Student: The target is UPF0235 protein PAM7971_00148 from Rhodobacterales: MSNTALSDKDKLQADLRAAVQENTVHVRVTPKASRNAVLMQDGAVRVYVTCVPENGKATKEVVKLLAKTLGVSKSQIALLRGAISRDKVFQITGL

The starting antibody Fv is: VH: QVQLVQSGAEVKKPGASVKVSCKASGYTFTGARIHWVRQAPGQGLEWMGYINPADDIIKYNEKFRGKATMTSDTSASTAYMELSSLRSDDTAVYYCARQPDQGLELDYWGQGTTVTVSS VL: DIVMTQSPSTLSASVGDRVTITCKASQDIKKYLAWYQQKPGKAPKLLISDASKLQSGVPSRFSGSGSGTEFTLTISSLQPDDFATYFCQQTRTVPTTFGQGTKLEIK

Here is the predicted structure of the unmutated complex.
């Protein structure tokens, strides 16, 4: 297992943790992506999910990806706003 | 027009349980979260938690974890809250209310369900 | 949890008066504050969101202002229908929390 692979994952976790401000993070969600991913782009958090049409169902997959990336449990994440919007606001506790 | 209609008043003995229903109409049920708020006699409003009917994600106020159980039935456009192990201090009016997508404010409320717990 | 404190607890006023109700937050909640009106035996009714955004169908004599930790609800010319209890709610974080209420009574 390469140090580069571990370093990339650790960098993403650190960058995402830094994007959480006052226990809150804004994310832009892209559904129908080719893969599930969390990316940092110019300080913005972008989350890609493979889910088909967003009818509030993408939030569950976004929470799974955020929890995995942040290294926290799903219970530490609450959606504040944007259940049916691409622009979502989450509360993250215990960082 | 948005409407939330709750089940009728309940009188229970200590130790019993009660399940309150909240039937929604006038909007796409899976498009908004349903919150539960209680109001004890002569008291203010206390937030109990929410359920998102689209994915069944629930957030409880930790004060009510283990006391309240929130569920929804999308085919019936109905949210439920069950209260277990009732005590006299569970006597209150219980409201369901809708959250608009871009806020945490509650724009439409059910009429309330009075739950009275007495020996 | 963010504690919301309203003042006064009770306010006596006459029809035609200008009244102001204050809500203080224990932490910065930016603009994320809502105001509700509740009449006896009825559910609360949303009046204002995001500190100052008037809900559709709410009379223009109602207005809200403030940000950070201190907020006000103003009724510019009190009408008979306005005698009720008013609650603020912080809408920034979960658990979302309400003020204890201000009862507006006829003098």
């Amino acid at each position: 297992m390469s140090n580069t692979a571990l370093s990339d994952k650790d960098k993403l976790q650190a960058d995402l943790r830094a994007a959480v401000q006052e226990n809150t993070v804004h994310v832009r969600v892209t559904p129908k992506a080719s893969r599930n991913a969390v990316l940092m782009q110019d300080g913005a958090v972008r989350v890609y999910v493979t889910c088909v049409p967003e009818n509030g169902k993408a939030t569950k997959e976004v929470v799974k990806l955020l929890a995995k990336t942040l290294g926290v449990s799903k219970s530490q994440i609450a959606l504040l706003r944007g259940a049916i919007s691409r622009d979502k606001v989450f509360q993250i506790t215990g960082l | 027009q948005v409407q939330l209609v709750q089940s009728g008043a309940e009188v229970k003995k200590p130790g019993a349980s009660v399940k309150v229903s909240c039937k929604a109409s006038g909007y796409t049920f899976t498009g908004a979260r349903i919150h539960w708020v209680r109001q004890a006699p002569g008291q203010g409003l206390e937030w109990m938690g929410y359920i998102n009917p689209a994915d069944d994600i629930i957030k409880y106020n930790e004060k009510f974890r283990g006391k309240a159980t929130m569920t929804s039935d999308t085919s019936a456009s109905t949210a439920y809250m069950e209260l277990s192990s009732l005590r006299s201090d569970d006597t209150a009016v219980y409201y369901c209310a809708r959250q608009p997508d871009q806020g945490l404010e509650l724009d439409y409320w059910g009429q309330g369900t009075t739950v009275t717990v007495s020996s | 949890d963010i504690v919301m404190t309203q003042s006064p607890s009770t306010l006596s006023a006459s029809v035609g008066d200008r009244v102001t109700i204050t809500c203080k937050a224990s932490q910065d909640i930016k603009k994320y504050l809502a105001w509700y009106q509740q009449k006896p035996g009825k559910a609360p009714k949303l009046l204002i969101s995001d500190a100052s955004k008037l809900q559709s169908g709410v009379p223009s004599r109602f207005s809200g202002s403030g940000s950070g930790t201190e907020f006000t609800l103003t009724i510019s010319s009190l009408q008979p229908d306005d005698f009720a209890t008013y609650f603020c709610q912080q809408t920034r974080t979960v658990p979302t929390t309400f003020g204890q209420g201000t009862k507006l009574e006829i003098k």

Tutor: However plausible they look, all the structures and binding effects here are computed, not measured.

Student: Numbering each chain sequentially, what happens with arginine in place of VH Tyr50?

Tutor: Predicted affinity is far lower. The tyrosine hydrogen-bonds to the backbone of target Leu79, and a flexible, charged side chain may be a poor substitute. The variant cannot be placed reliably on the target, so its contacts are unknown.

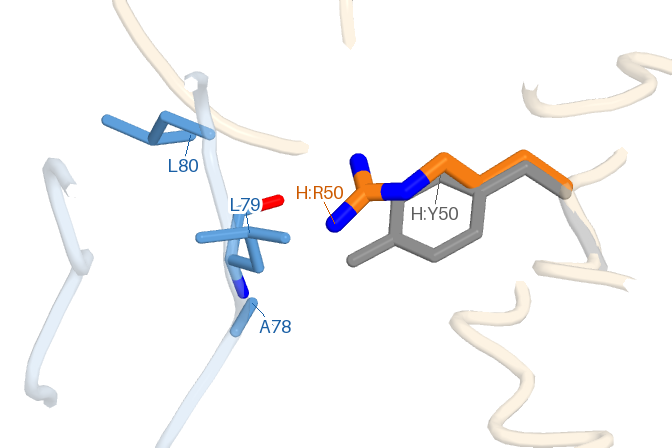
Arginine in place of VH Tyr50, overlaid on the starting pose, with the old side chain gray, the new one orange, and target Ala78, Leu79 and Leu80 blue. In every panel, a dashed line is a polar contact in that particular model; a bond that most other predictions lack is treated as absent in the text.

Student: What about valine in place of VH Tyr50, isoleucine in place of VH Asn52 and glutamate in place of VH Asp55?

Tutor: Together they are predicted to destabilize the complex greatly. Valine cannot make the tyrosine's hydrogen bond, but with three substitutions and no dependable structure, the cause stays open.

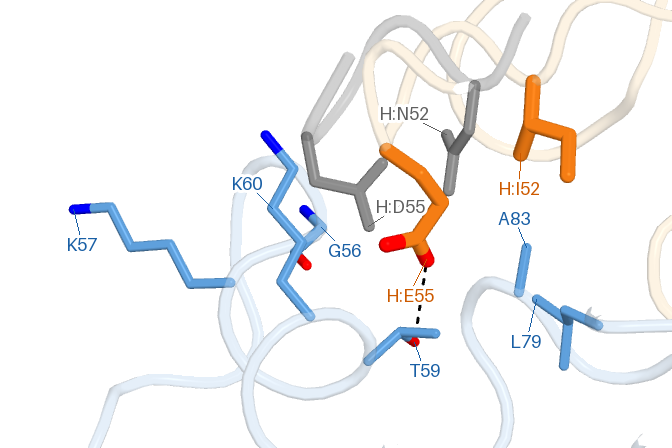
Glutamate in place of VH Asp55 and isoleucine in place of VH Asn52, near target Gly56, Thr59, Lys60 and Ala83.

Student: And leucine in place of VH Ile57?

Tutor: The modelled interaction gets stronger, and this variant becomes the baseline for comparison. Isoleucine rests against target Lys60, whereas leucine also reaches Thr59 and Val63 in that helix. Nearby, VH Asn52 gains a hydrogen bond to the backbone of target Gly56. Moving the side chain's branch outward probably improves the fit.

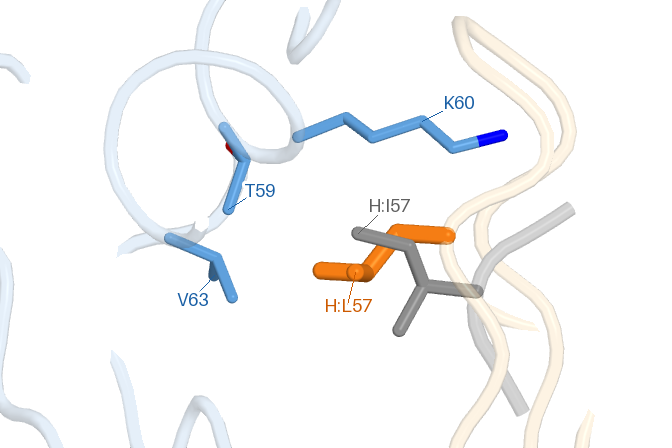
Leucine in place of VH Ile57, beside target Thr59, Lys60 and Val63.

Student: What does tryptophan in place of VH Leu57 do?

Tutor: It is predicted to impair binding severely. Of leucine's partners, only target Val63 remains, and VH Ala54 and Asp55 each lose a helix contact. The large ring may keep the loop from settling.

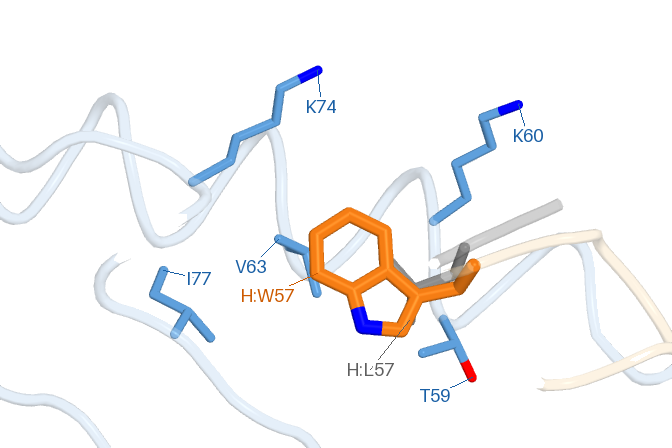
Tryptophan in place of VH Leu57, with target Thr59, Lys60 and Val63.

Student: How does isoleucine in place of VH Tyr50 fare?

Tutor: The modelled interaction gets much weaker, and no trustworthy arrangement emerges. Isoleucine is hydrophobic but lacks the reach and hydroxyl that presumably let tyrosine bond to target Leu79.

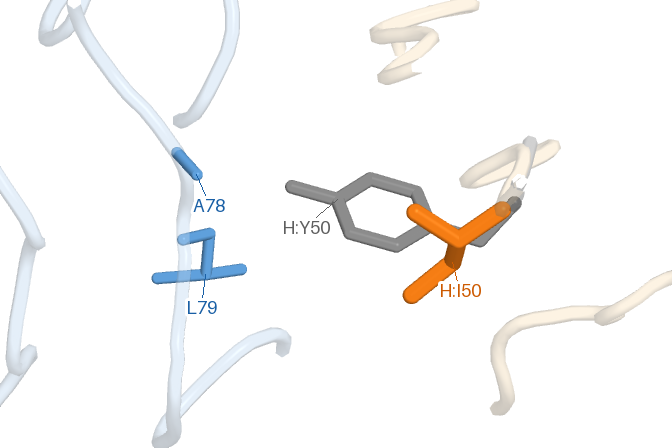
Isoleucine in place of VH Tyr50, overlaid on the baseline pose near target Ala78 and Leu79.

Student: Suppose VH has asparagine in place of Thr30, tyrosine in place of Ala54 and tryptophan in place of Asp55?

Tutor: Predicted affinity is much lower, and the binding geometry is uncertain. In the baseline, VH Ala54 lies against target Gly56 and Lys57, while VH Asp55 bonds to the helix backbone. Two large rings could crowd this spot, though no substitution is isolated.

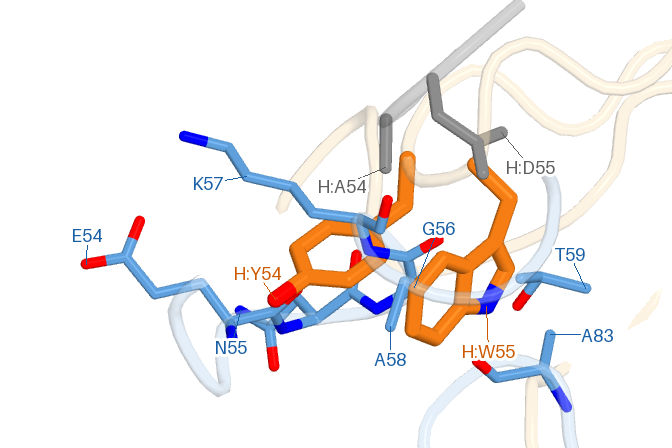
Tyrosine in place of VH Ala54 and tryptophan in place of VH Asp55, overlaid on the baseline pose near target Asn55, Gly56 and Lys57.

Student: What about isoleucine in place of VH Tyr50, glutamate in place of VH Asp101 and threonine in place of VL Tyr32?

Tutor: This set is predicted to destabilize the complex badly, leaving no reliable structure. The original residues engage the target at Leu79, Gly82 through Ile84, and Arg81, respectively. Isoleucine at VH 50 is already costly alone, so the other two cannot be judged.

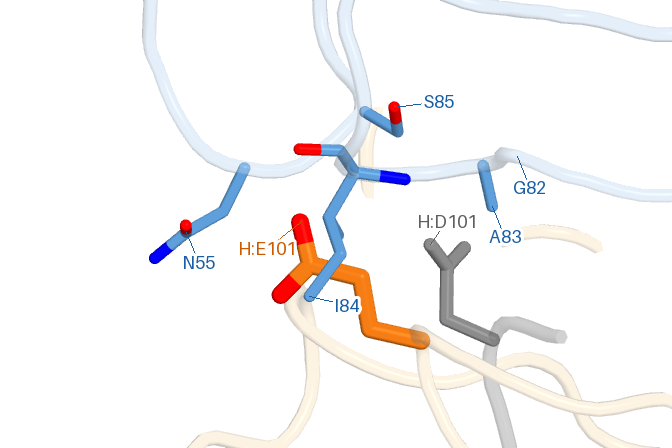
Glutamate in place of VH Asp101, overlaid on the baseline pose near target Gly82, Ala83 and Ile84.

Student: And isoleucine in place of VH Asp55?

Tutor: Predicted affinity is far lower, with no convincing placement on the target. Aspartate hydrogen-bonds to the backbone of target Thr59 and Lys60 and lies against Lys57 and Lys60. A small acid likely suits these backbone amides and positive neighbours, while isoleucine offers neither an acceptor nor a charge.

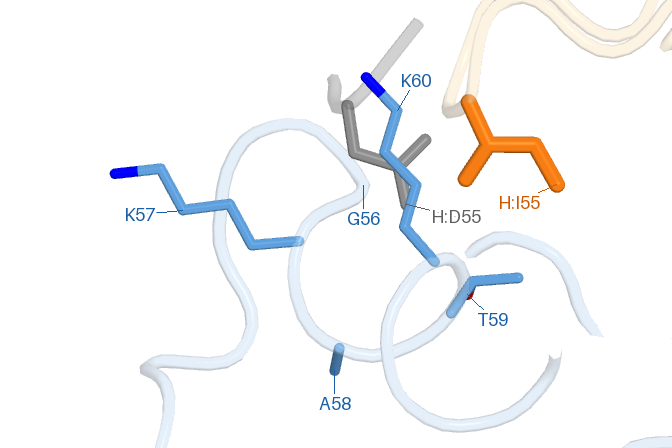
Isoleucine in place of VH Asp55, beside target Gly56 through Lys60.

Student: What comes of leucine in place of VH Asn52, tryptophan in place of VH Leu57 and tyrosine in place of VL Val94?

Tutor: They are predicted to impair binding. Leucine loses asparagine's hydrogen bond to target Gly56, and tryptophan trades target Lys60 for Leu79. The tyrosine adds packing and a bond to the backbone of target Leu79, but the new contacts apparently do not offset the losses.

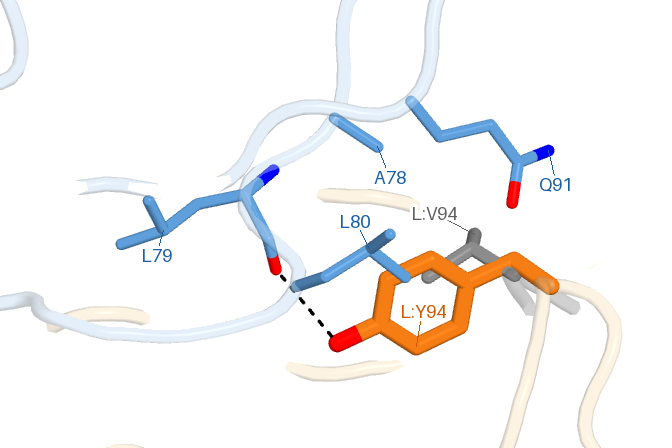
Tyrosine in place of VL Val94, with target Ala78, Leu79, Leu80 and Gln91.

Student: How about leucine in place of VH Arg33, methionine in place of VH Tyr50 and tyrosine in place of VH Gly103?

Tutor: The combination is predicted to stabilize the complex, and all three enter the baseline. VH Leu33 gives up arginine's hydrogen bonds to the target backbone but nestles against target Leu79 and Ala83. VH Met50 only grazes target Leu79, losing the bond there. VH Tyr103 covers target Leu80 and Arg81, which glycine hardly reaches. This variant alone cannot apportion the credit.

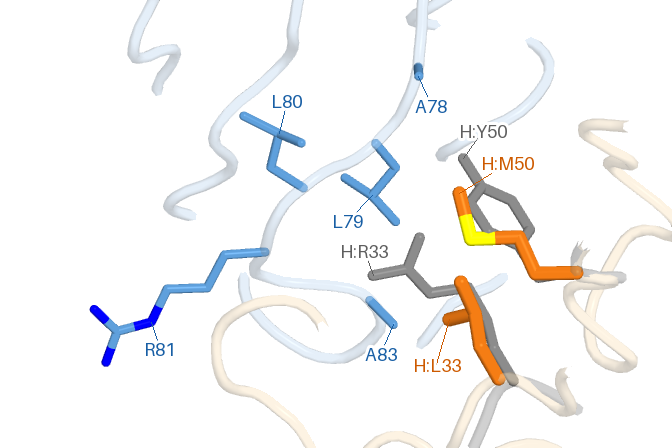
Leucine in place of VH Arg33 and methionine in place of VH Tyr50, near target Leu79, Leu80 and Ala83.

Student: What happens with glycine in place of VH Tyr103?

Tutor: The modelled interaction gets weaker, so tyrosine stays. Contact with target Leu80 and Arg81 nearly vanishes at this position, and VH Leu33 loses target Leu79. This isolates a contribution from the tyrosine, probably through its broad packing surface.

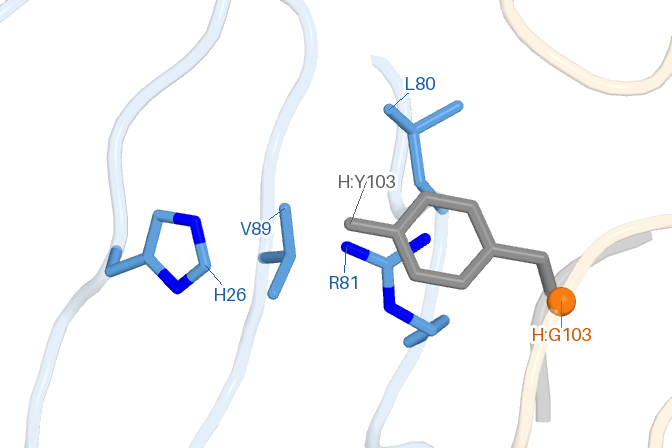
Glycine in place of VH Tyr103, with target His26, Leu80, Arg81 and Val89.

Student: And tyrosine in place of VH Met50?

Tutor: Predicted affinity is higher, making this the baseline. Tyrosine regains the hydrogen bond to the backbone of target Leu79 and also presses against that residue. Elsewhere, VH Asp101 gains a salt bridge with target Arg81, and VH Tyr103 reaches target Val89. The earlier triple substitution therefore seems to succeed despite its methionine.

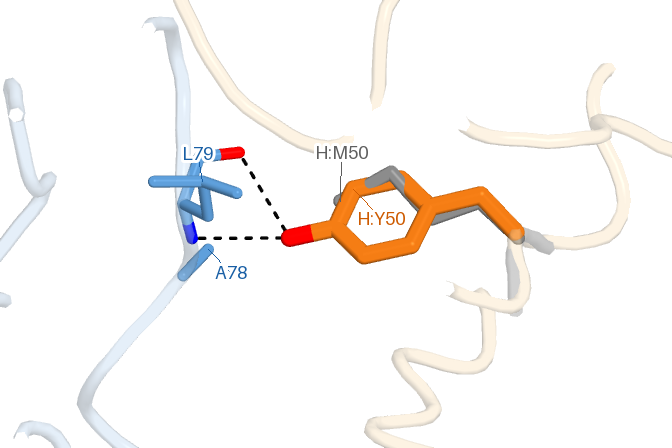
Tyrosine in place of VH Met50, beside target Ala78 and Leu79.

Student: What if VH carries arginine in place of Tyr50, leucine in place of Ala54 and threonine in place of Lys59?

Tutor: That is predicted to impair binding greatly, and the new contacts cannot be assigned. VH Lys59 ordinarily touches target Ala78 and bonds to the backbone of target Ser75, which threonine may be too short to do. Still, arginine at VH 50 could explain the result alone.

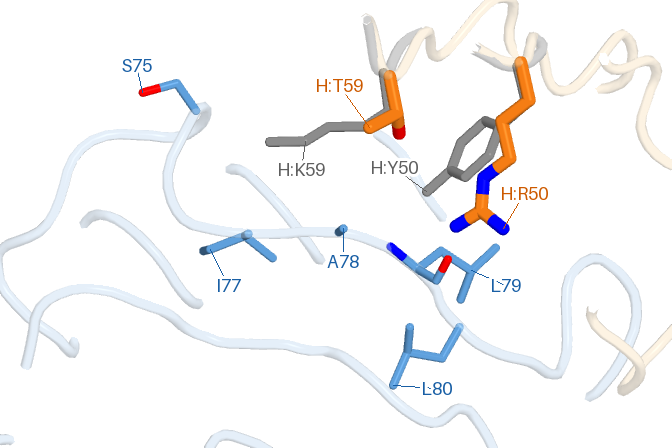
Arginine in place of VH Tyr50 and threonine in place of VH Lys59, overlaid on the baseline pose near target Ser75, Ala78 and Leu79.

Student: And valine in place of VH Gly31, with asparagine in place of both VH Tyr50 and VH Tyr103?

Tutor: The modelled interaction gets far weaker. Valine picks up target Ile84, but VH Asn50 has no lasting partner and VH Asn103 merely brushes target Arg81. Losing both rings from the target strand is the likely cause.

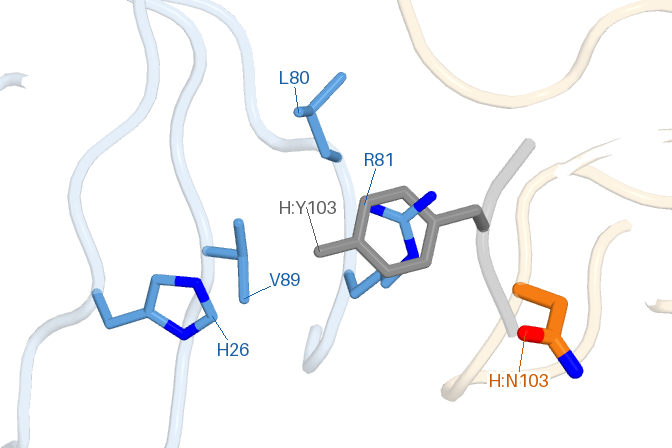
Asparagine in place of VH Tyr103, with target His26, Leu80, Arg81 and Val89.

Student: How does phenylalanine in place of VH Asp55 fare?

Tutor: It is predicted to destabilize the complex markedly. The ring touches target Gly56, Lys57 and Lys60 but cannot make aspartate's hydrogen bonds. As with isoleucine, hydrophobic bulk seems no replacement for those polar interactions.

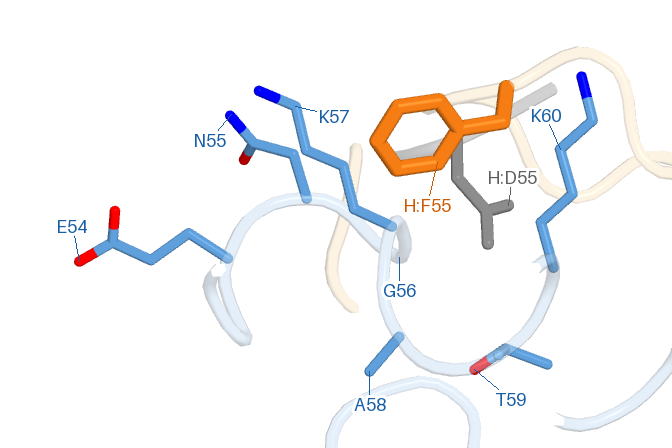
Phenylalanine in place of VH Asp55, near target Gly56, Lys57, Thr59 and Lys60.

Student: What about asparagine in place of VH Gly31?

Tutor: Predicted affinity is essentially unchanged, and the baseline keeps glycine. Asparagine makes fuller contact with target Ile84, while VH Asp101 loses its salt bridge to target Arg81. The two effects may cancel.

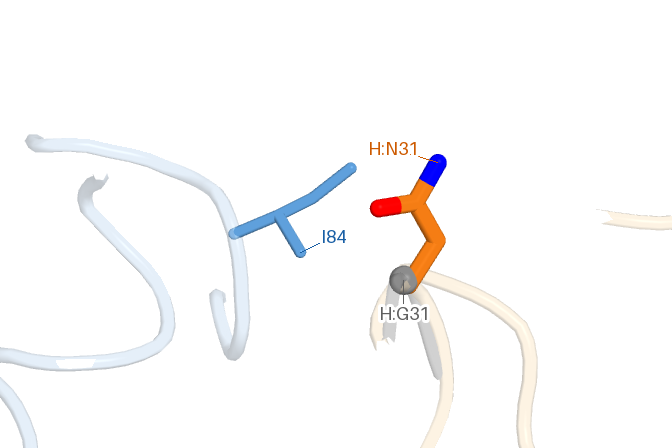
Asparagine in place of VH Gly31, beside target Ile84.

Student: What does tyrosine in place of VL Arg92 do?

Tutor: It lowers predicted affinity. Arginine hydrogen-bonds to target Thr24 and the backbone of target Glu22, whereas tyrosine bonds only to Glu22. VH Asp101 also loses its bonds to target Arg81. A flexible, positive donor probably suits this acidic spot better.

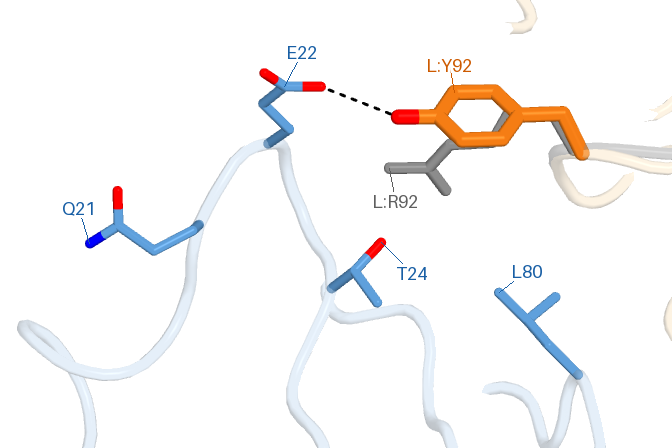
Tyrosine in place of VL Arg92, with target Gln21, Glu22, Thr24 and Leu80.

Student: And leucine in place of VH Tyr50?

Tutor: The modelled interaction gets much weaker. Leucine makes no consistent target contact, VH Leu33 loses target Leu79, and VH Asp101 loses its bonds to target Arg81. The missing ring and hydroxyl probably matter, though the contacts do not clearly explain why methionine costs less.

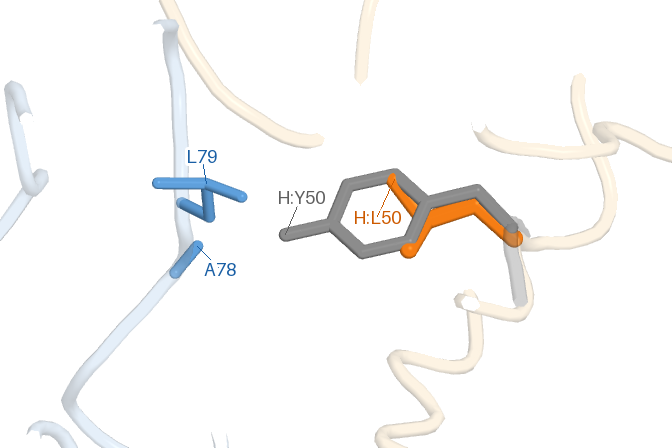
Leucine in place of VH Tyr50, near target Ala78 and Leu79.

Student: Which design comes out best overall?

Tutor: The one with leucine in place of VH Arg33, leucine in place of VH Ile57 and tyrosine in place of VH Gly103, retaining VH Tyr50. Its modelled interface is confident, and its predicted affinity is far higher than the starting design's.

Its sequence is: VH: QVQLVQSGAEVKKPGASVKVSCKASGYTFTGALIHWVRQAPGQGLEWMGYINPADDLIKYNEKFRGKATMTSDTSASTAYMELSSLRSDDTAVYYCARQPDQYLELDYWGQGTTVTVSS VL: DIVMTQSPSTLSASVGDRVTITCKASQDIKKYLAWYQQKPGKAPKLLISDASKLQSGVPSRFSGSGSGTEFTLTISSLQPDDFATYFCQQTRTVPTTFGQGTKLEIK

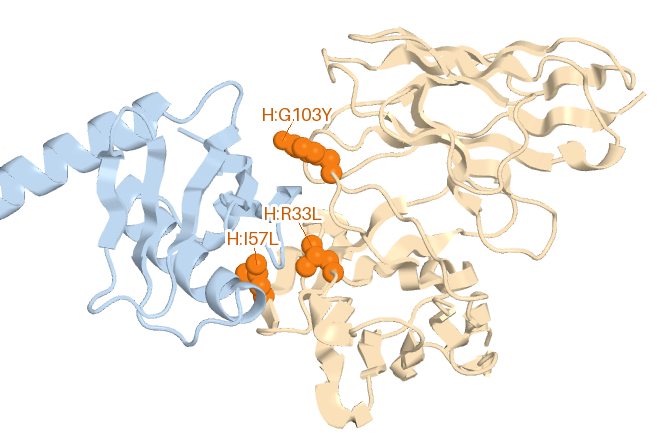
The whole complex, with the target pale blue, the binder pale orange and side chains that differ from the start as orange spheres.

Student: So what does this target want from a binder?

Tutor: The predictions favor packing and backbone hydrogen bonds along the target strand from Ala78 to Arg81. Tyrosine at VH 50 supplies both, and tyrosine at VH 103 covers target Leu80, Arg81 and Val89. VH Leu33 and Asp101 add packing and a salt bridge, respectively, though neither is varied alone.

At the target helix, they favor aspartate at VH 55 to accept hydrogen bonds and leucine at VH 57 to fit against target Thr59, Lys60 and Val63. Near target Glu22 and Thr24, they prefer arginine to tyrosine at VL 92.

They argue against replacing either of those VH tyrosines, putting hydrophobic residues at VH 55 or enlarging VH 57 to tryptophan. Extra contact alone, as at VH 31, need not raise predicted affinity.